# Design review: a nanobody against a bacterial TfoX domain protein

Target, a bacterial TfoX domain protein (possibly a single domain of it): MFGGVGLYAQGLFFGLIDDDTLYLKGDESLRPDFEAAGSLQFAPFGMSPMAYWSAPAEALDEPDLMVEWARRSIAVAAARKTRKAR

Starting nanobody, numbered sequentially rather than by an antibody scheme: QVQLQESGGGLVQAGGSLRLSCAASGTISSTKPMGWYRQAPGKQREWVAGILTDGLALYADFVKGRFTISRDNAKNTVFLQMNSLKPEDTAVYYCNRFVLRRSLDDLPWGKGTQVTVSS

All structures and binding changes here were computed, not measured.

## CDR1 and the target helix

The first candidate carried P33→M, and predicted binding went up. In the binder's CDR1, proline had rested against target P63. Methionine kept that contact and also reached target M66, so its longer, flexible side chain probably covered this nonpolar patch better. Elsewhere, binder L100 met target M66 and binder D61 gained a hydrogen bond to target Y8, while binder D61 and R101 stopped packing against target G6 and L60, respectively. This design became the current lead.

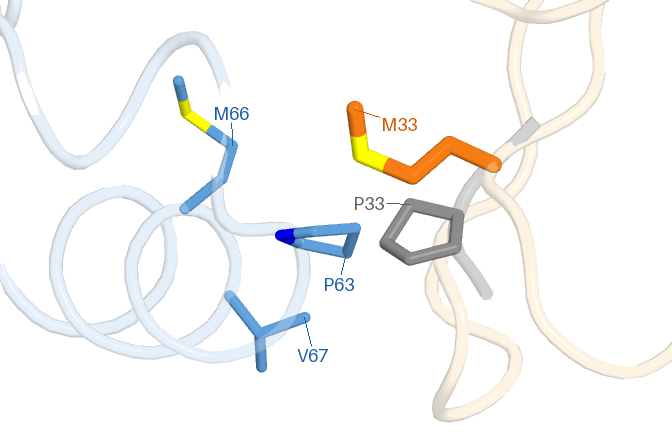
P33→M beside target P63, M66 and V67, with the old side chain in gray, the new one in orange and target residues in blue. These views use one predicted model apiece and draw its polar contacts as dashes; a bond that most other predictions lack is treated as absent in the text.

## CDR2 along the helix, and the CDR3 patch

Incorporating L52→I + R101→N sharply reduced predicted affinity. In the current lead, L52 of CDR2 lay against target V67, and R101 of CDR3 only grazed target D20. The candidate could not be placed reliably on the target, and this comparison alone could not divide the loss between the replacements. Neither was kept.

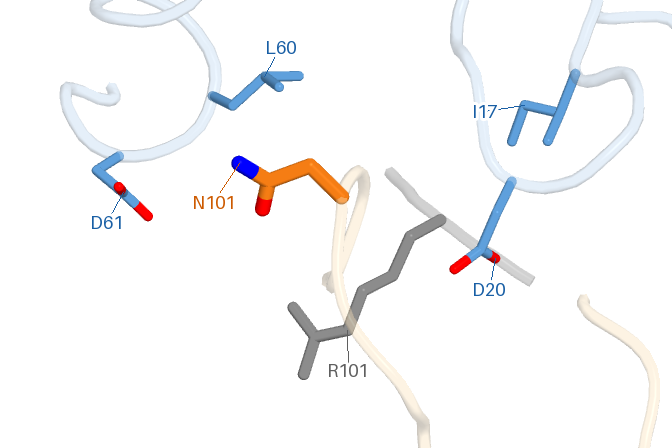
R101→N, overlaid on the current lead's pose, near the target's I17, D20, L60 and D61.

D54→Q was expected to weaken the complex greatly. Binder D54, in CDR2, had touched target V67 and formed a salt bridge with target R71. Glutamine can make hydrogen bonds but has no negative charge to offer the arginine, which plausibly explained why no dependable binding geometry emerged. The aspartate stayed.

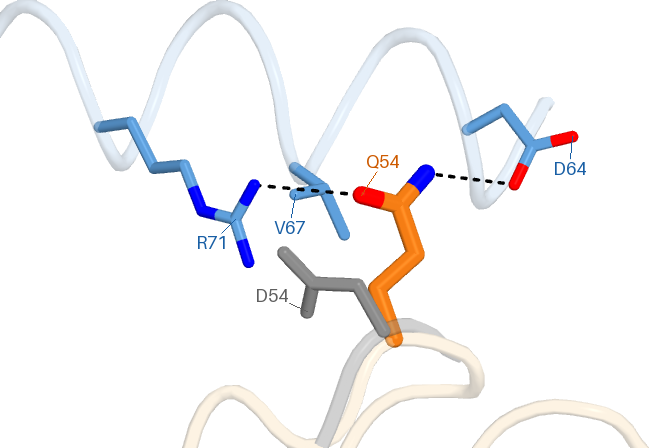
D54→Q with target D64, V67 and R71.

L100→Y made predicted binding little different. The CDR3 leucine had contacted target L22 and M66, and tyrosine extended that reach to target I17 and L60, while binder R102 lost its packing against target D20. The wider coverage may have been offset by that loss, or by the cost of putting a hydroxyl among nonpolar side chains. The current lead was retained.

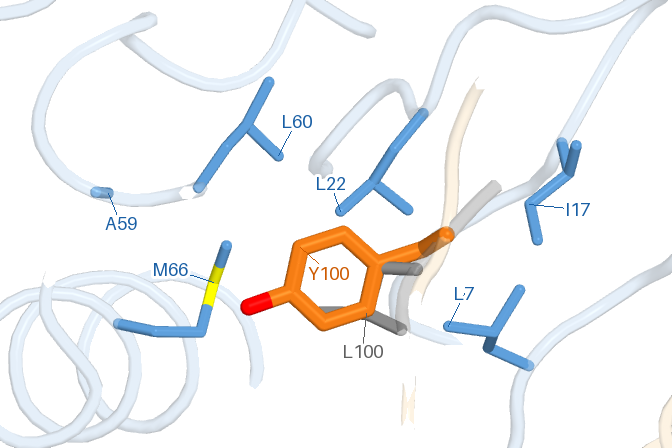
L100→Y among target L7, I17, L22, A59, L60 and M66.

For L52→I on its own, the computed consequence was a loss of binding, and it was set aside. Binder L52 had sat against target V67, whereas the isoleucine candidate had no trustworthy placement. The side chains are equal in size, so branching closer to the backbone may have spoiled the fit. The decline was smaller than with L52→I + R101→N, suggesting that R101→N had added harm in that pair.

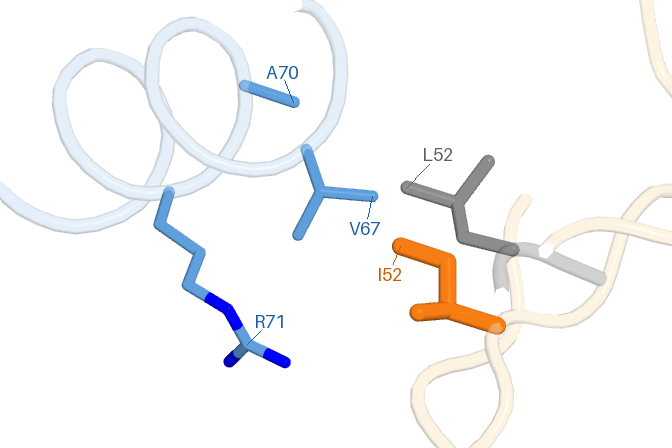
L52→I with target V67, A70 and R71.

With D54→S, modelled binding went down steeply. The binder aspartate's contact with target V67 and salt bridge to target R71 gave way to an uncertain complex. A small neutral side chain had now fared as poorly as a longer one, pointing toward charge as the missing property. Serine was not adopted.

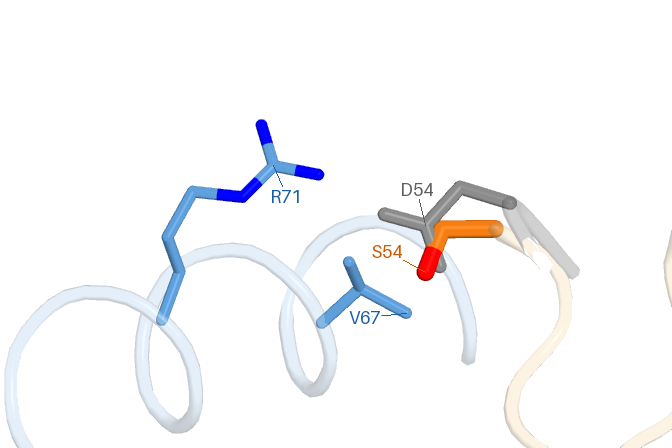
D54→S beside target V67 and R71.

Introducing T31→D + L52→N greatly lowered predicted affinity, and both were dropped. T31 in CDR1 had made no consistent contact with the target, while binder L52 had covered target V67. No reliable pose was found for the pair. A polar amide would be a poor partner for valine, making L52→N the more obvious suspect, but an effect of the new CDR1 charge could not be excluded.

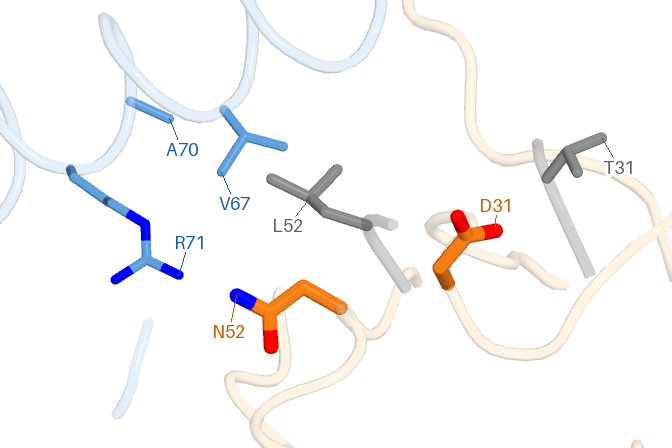
T31→D + L52→N, shown with target V67, A70 and R71.

D54→R was expected to leave the complex much weaker. It put a positive charge where binder D54 had paired with the positive target R71, and the candidate found no convincing position on the target. Repulsion may have contributed, although the neutral replacements suggested that losing the acid was enough. The current lead stood.

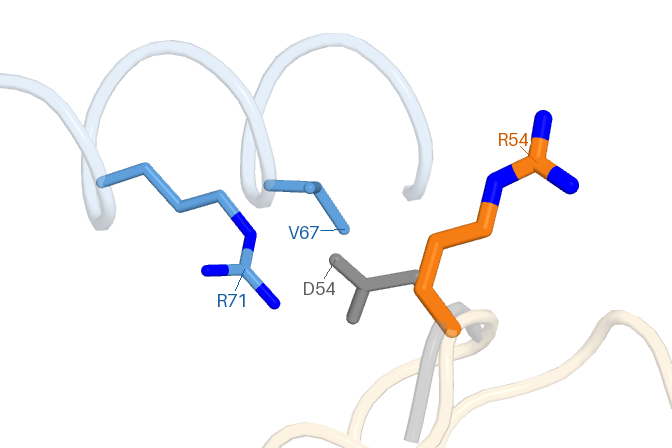
D54→R, overlaid on the current lead's pose, with target V67 and R71.

T53→I made computed binding neither clearly stronger nor weaker. The CDR2 threonine had brushed target P63, D64 and V67, and isoleucine settled more fully against P63 and D64. Nonpolar contact with a proline can help, but crowding a charged aspartate can cost, and the effects may have cancelled. Threonine was kept.

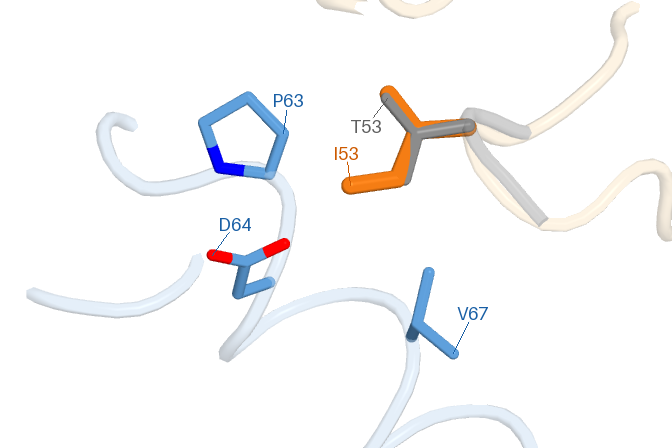
T53→I beside target P63, D64 and V67.

The predicted consequence of T53→S + L56→D was a large loss, and neither was carried forward. Binder T53 had only skimmed the helix, but L56, also in CDR2, had leaned on target Q10, R71 and I74. The new complex was too uncertain to interpret. Losing the leucine's nonpolar surface seemed the likelier cause, though it was not isolated, and another acid near target R71 did not rescue the pair.

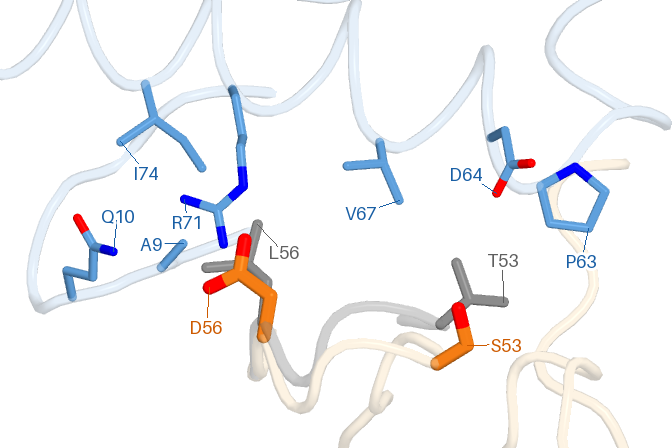
T53→S + L56→D, overlaid on the current lead's pose, with target A9, Q10, P63, D64, V67, R71 and I74.

## The target strand, the acidic loop and the helix face

With Y59→S + S103→Y, predicted binding stayed about where it was, and the current lead remained. At binder position 59 in CDR2, serine preserved the backbone-to-backbone hydrogen bond with target Y8, an interaction that needs no aromatic ring. In CDR3, S103 had made a backbone hydrogen bond to target D20. Tyrosine packed against that residue instead, while binder R102 ceased to do so.

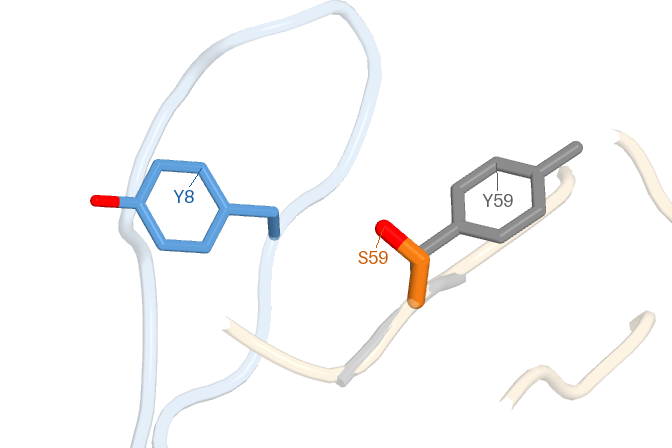
Y59→S next to target Y8.

Incorporating M33→Y reduced modelled affinity. The CDR1 tyrosine kept the contact with target P63, added target D64 and V67, and hydrogen-bonded to D64, but it gave up target M66. Binder D61 also traded its hydrogen bond to target Y8 for packing against target G6. The new contacts apparently did not make up for methionine's fit against M66, so methionine stayed.

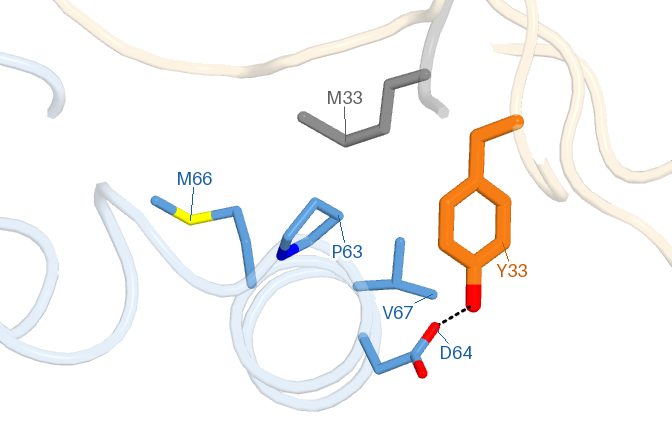
M33→Y with target P63, D64, M66 and V67.

Y59→P was predicted to weaken the complex severely and was discarded. Binder Y59 had bonded to target Y8 through its main chain, and with proline no credible pose remained. Proline lacks a backbone NH and restricts backbone shape, either of which could disrupt pairing with the target strand. That reading also fitted the earlier tolerance of serine.

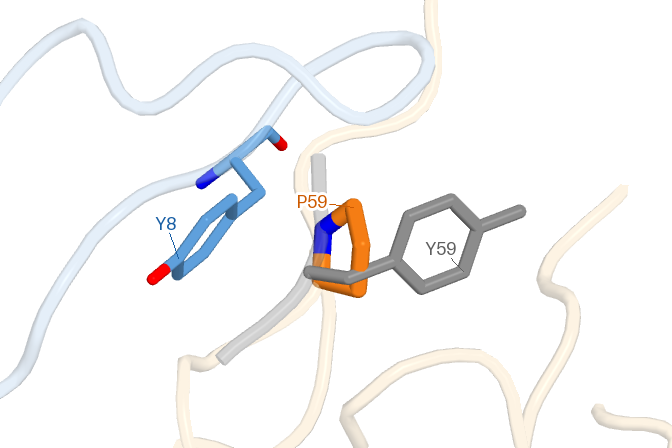
Y59→P next to target Y8.

L58→G + R102→G made predicted binding far weaker. L58 in CDR2 had rested on target F14, while R102 in CDR3 had contacted target I17 and D20 and made a backbone hydrogen bond to D20. The glycines removed both side chains and presumably loosened the backbone, leaving no well-defined complex. Neither position could be blamed separately, and both kept their original residues.

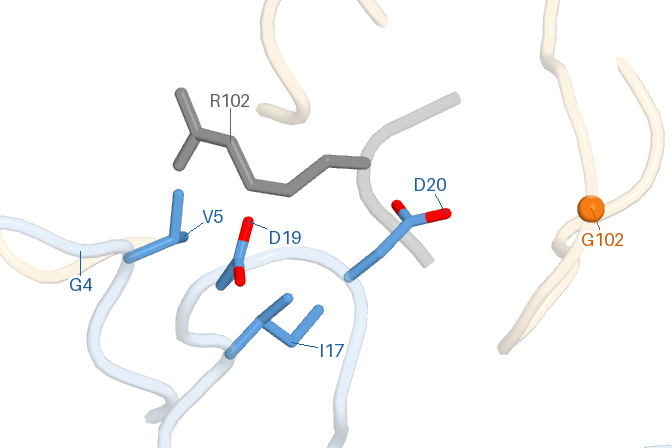
R102→G, overlaid on the current lead's pose, near target G4, V5, I17, D19 and D20.

For M33→F, the computed result was a heavy loss in complex formation. Binder M33 had spanned target P63 and M66, but the phenylalanine candidate could not be positioned with confidence. Both aromatic replacements had now fallen short, suggesting that a rigid ring fitted less well than a flexible chain. Tyrosine's hydrogen bond to target D64 may have softened its penalty. Methionine was again retained.

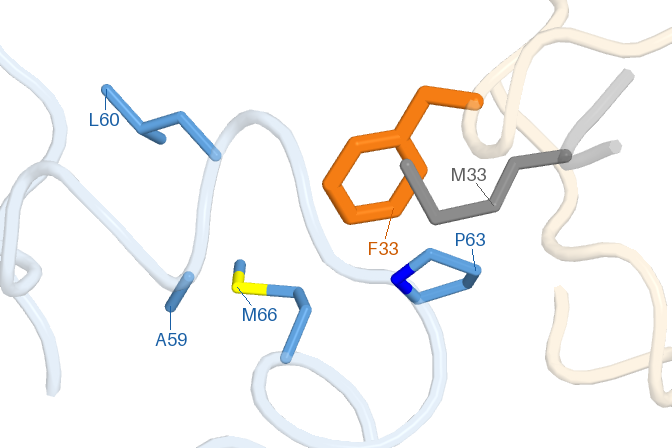
M33→F among target A59, L60, P63 and M66.

With D54→E + L58→I, modelled binding held roughly steady, and the pair was not adopted. Binder I58 met target F14 as leucine had. Binder E54 made only glancing contact with target R71, without the former salt bridge or the packing against target V67. Binder T53 picked up V67 as binder L52 lost it, and binder L56 left target Q10. Of the replacements at position 54, only glutamate appeared in a tolerated candidate, so negative charge may have mattered more than exact salt-bridge geometry.

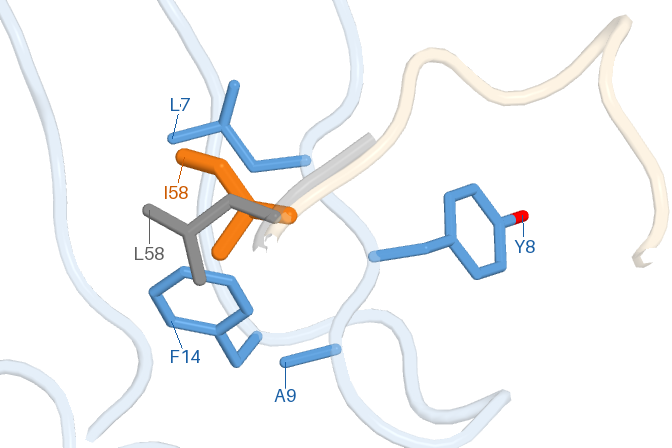
L58→I with target L7, Y8, A9 and F14.

## CDR3 and its surroundings

Incorporating K32→Q + F98→L boosted predicted affinity greatly. Neither binder position, 32 in CDR1 or 98 in CDR3, touched the target consistently before or after. Binder L100 gained contact with target I17, while binder D61 lost its backbone-to-backbone hydrogen bond with target G6 and binder R102 its packing against target D20. These contacts did not explain the gain. An indirect effect on loop shape or charge was possible, but neither replacement could be credited alone. Both entered the current lead.

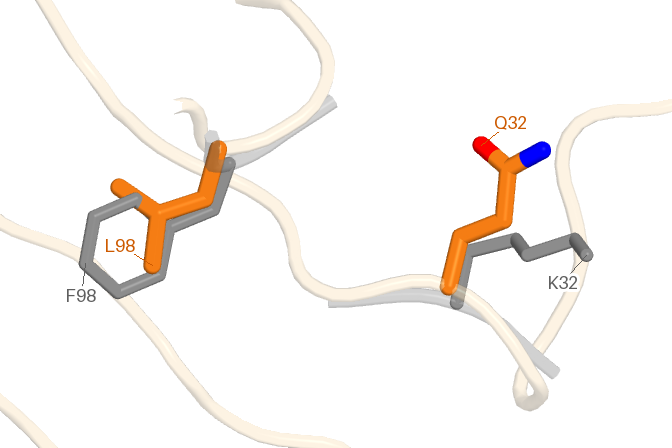
K32→Q + F98→L, with no target residue near enough to be drawn.

Y59→E + L100→F was expected to strengthen the complex. Binder E59 maintained the main-chain bond with target Y8. Binder F100 kept the leucine's contacts with target I17, L22 and M66 and added target L7 and L60. In the binder framework, D61 regained packing against target V5 and hydrogen bonding with the backbone of target G6, while binder T53 lost a hydrogen bond to target D64. A ring without tyrosine's hydroxyl plausibly suited the nonpolar patch, but tyrosine had been tried in an earlier lead, and E59 may also have contributed. Both replacements were carried forward.

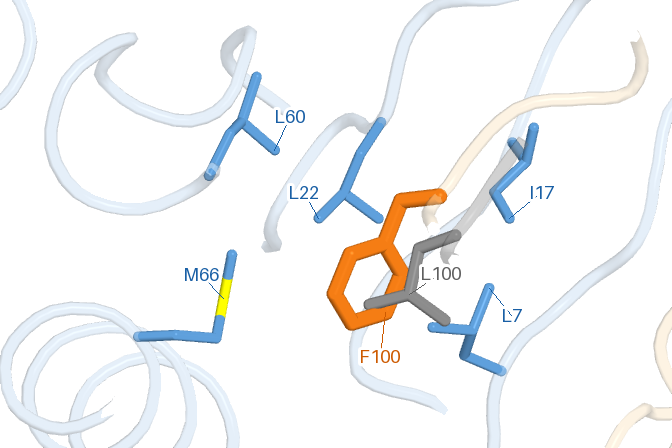
L100→F among target L7, I17, L22, L60 and M66.

## The whole interface

The best design overall carried K32→Q + P33→M + Y59→E + F98→L + L100→F. Its interface was modelled with confidence, and its predicted binding was far better than that of the starting nanobody.

Final sequence: QVQLQESGGGLVQAGGSLRLSCAASGTISSTQMMGWYRQAPGKQREWVAGILTDGLALEADFVKGRFTISRDNAKNTVFLQMNSLKPEDTAVYYCNRLVFRRSLDDLPWGKGTQVTVSS

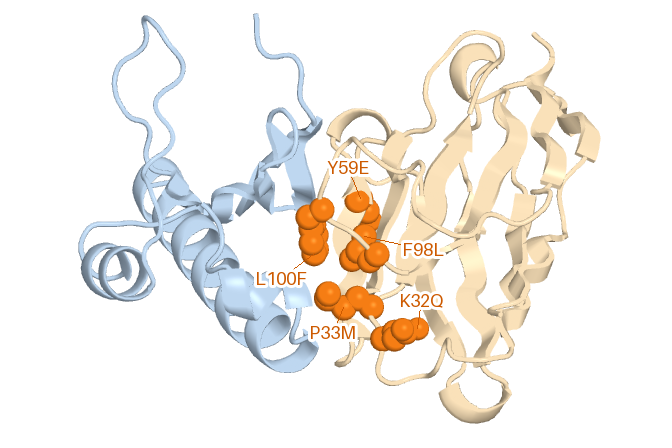
The final complex, with the target in pale blue, the binder in pale orange and side chains that differ from the start as orange spheres.

Along the target helix, the predictions favored a flexible nonpolar methionine at binder position 33, against target P63 and M66, and an acid at binder position 54, near target R71. They also favored keeping binder L52 against target V67 and, on evidence from a paired replacement, binder L56 against target Q10, R71 and I74.

Along the target strand, they favored an intact backbone pairing between binder position 59 and target Y8, which tyrosine, serine and glutamate all supported. Leucine or isoleucine at binder position 58 covered target F14. The binder's framework residues W47, D61 and F62 met the target stretch from V5 to Y8, but were never varied.

In CDR3, the best prediction placed a large nonpolar side chain, F100, among target L7, I17, L22, L60 and M66, with binder R101, R102 and S103 beside the target's acidic D19 and D20 loop. It also included binder Q32 and L98, favored as a pair despite making no steady contact.

The predictions argued against aromatic rings at binder position 33, isoleucine at 52, neutral or positive residues at 54, and proline at 59. Less certainly, because each came with another replacement, they disfavored asparagine at 52 or 101, aspartate at 56, and glycine at 58 or 102.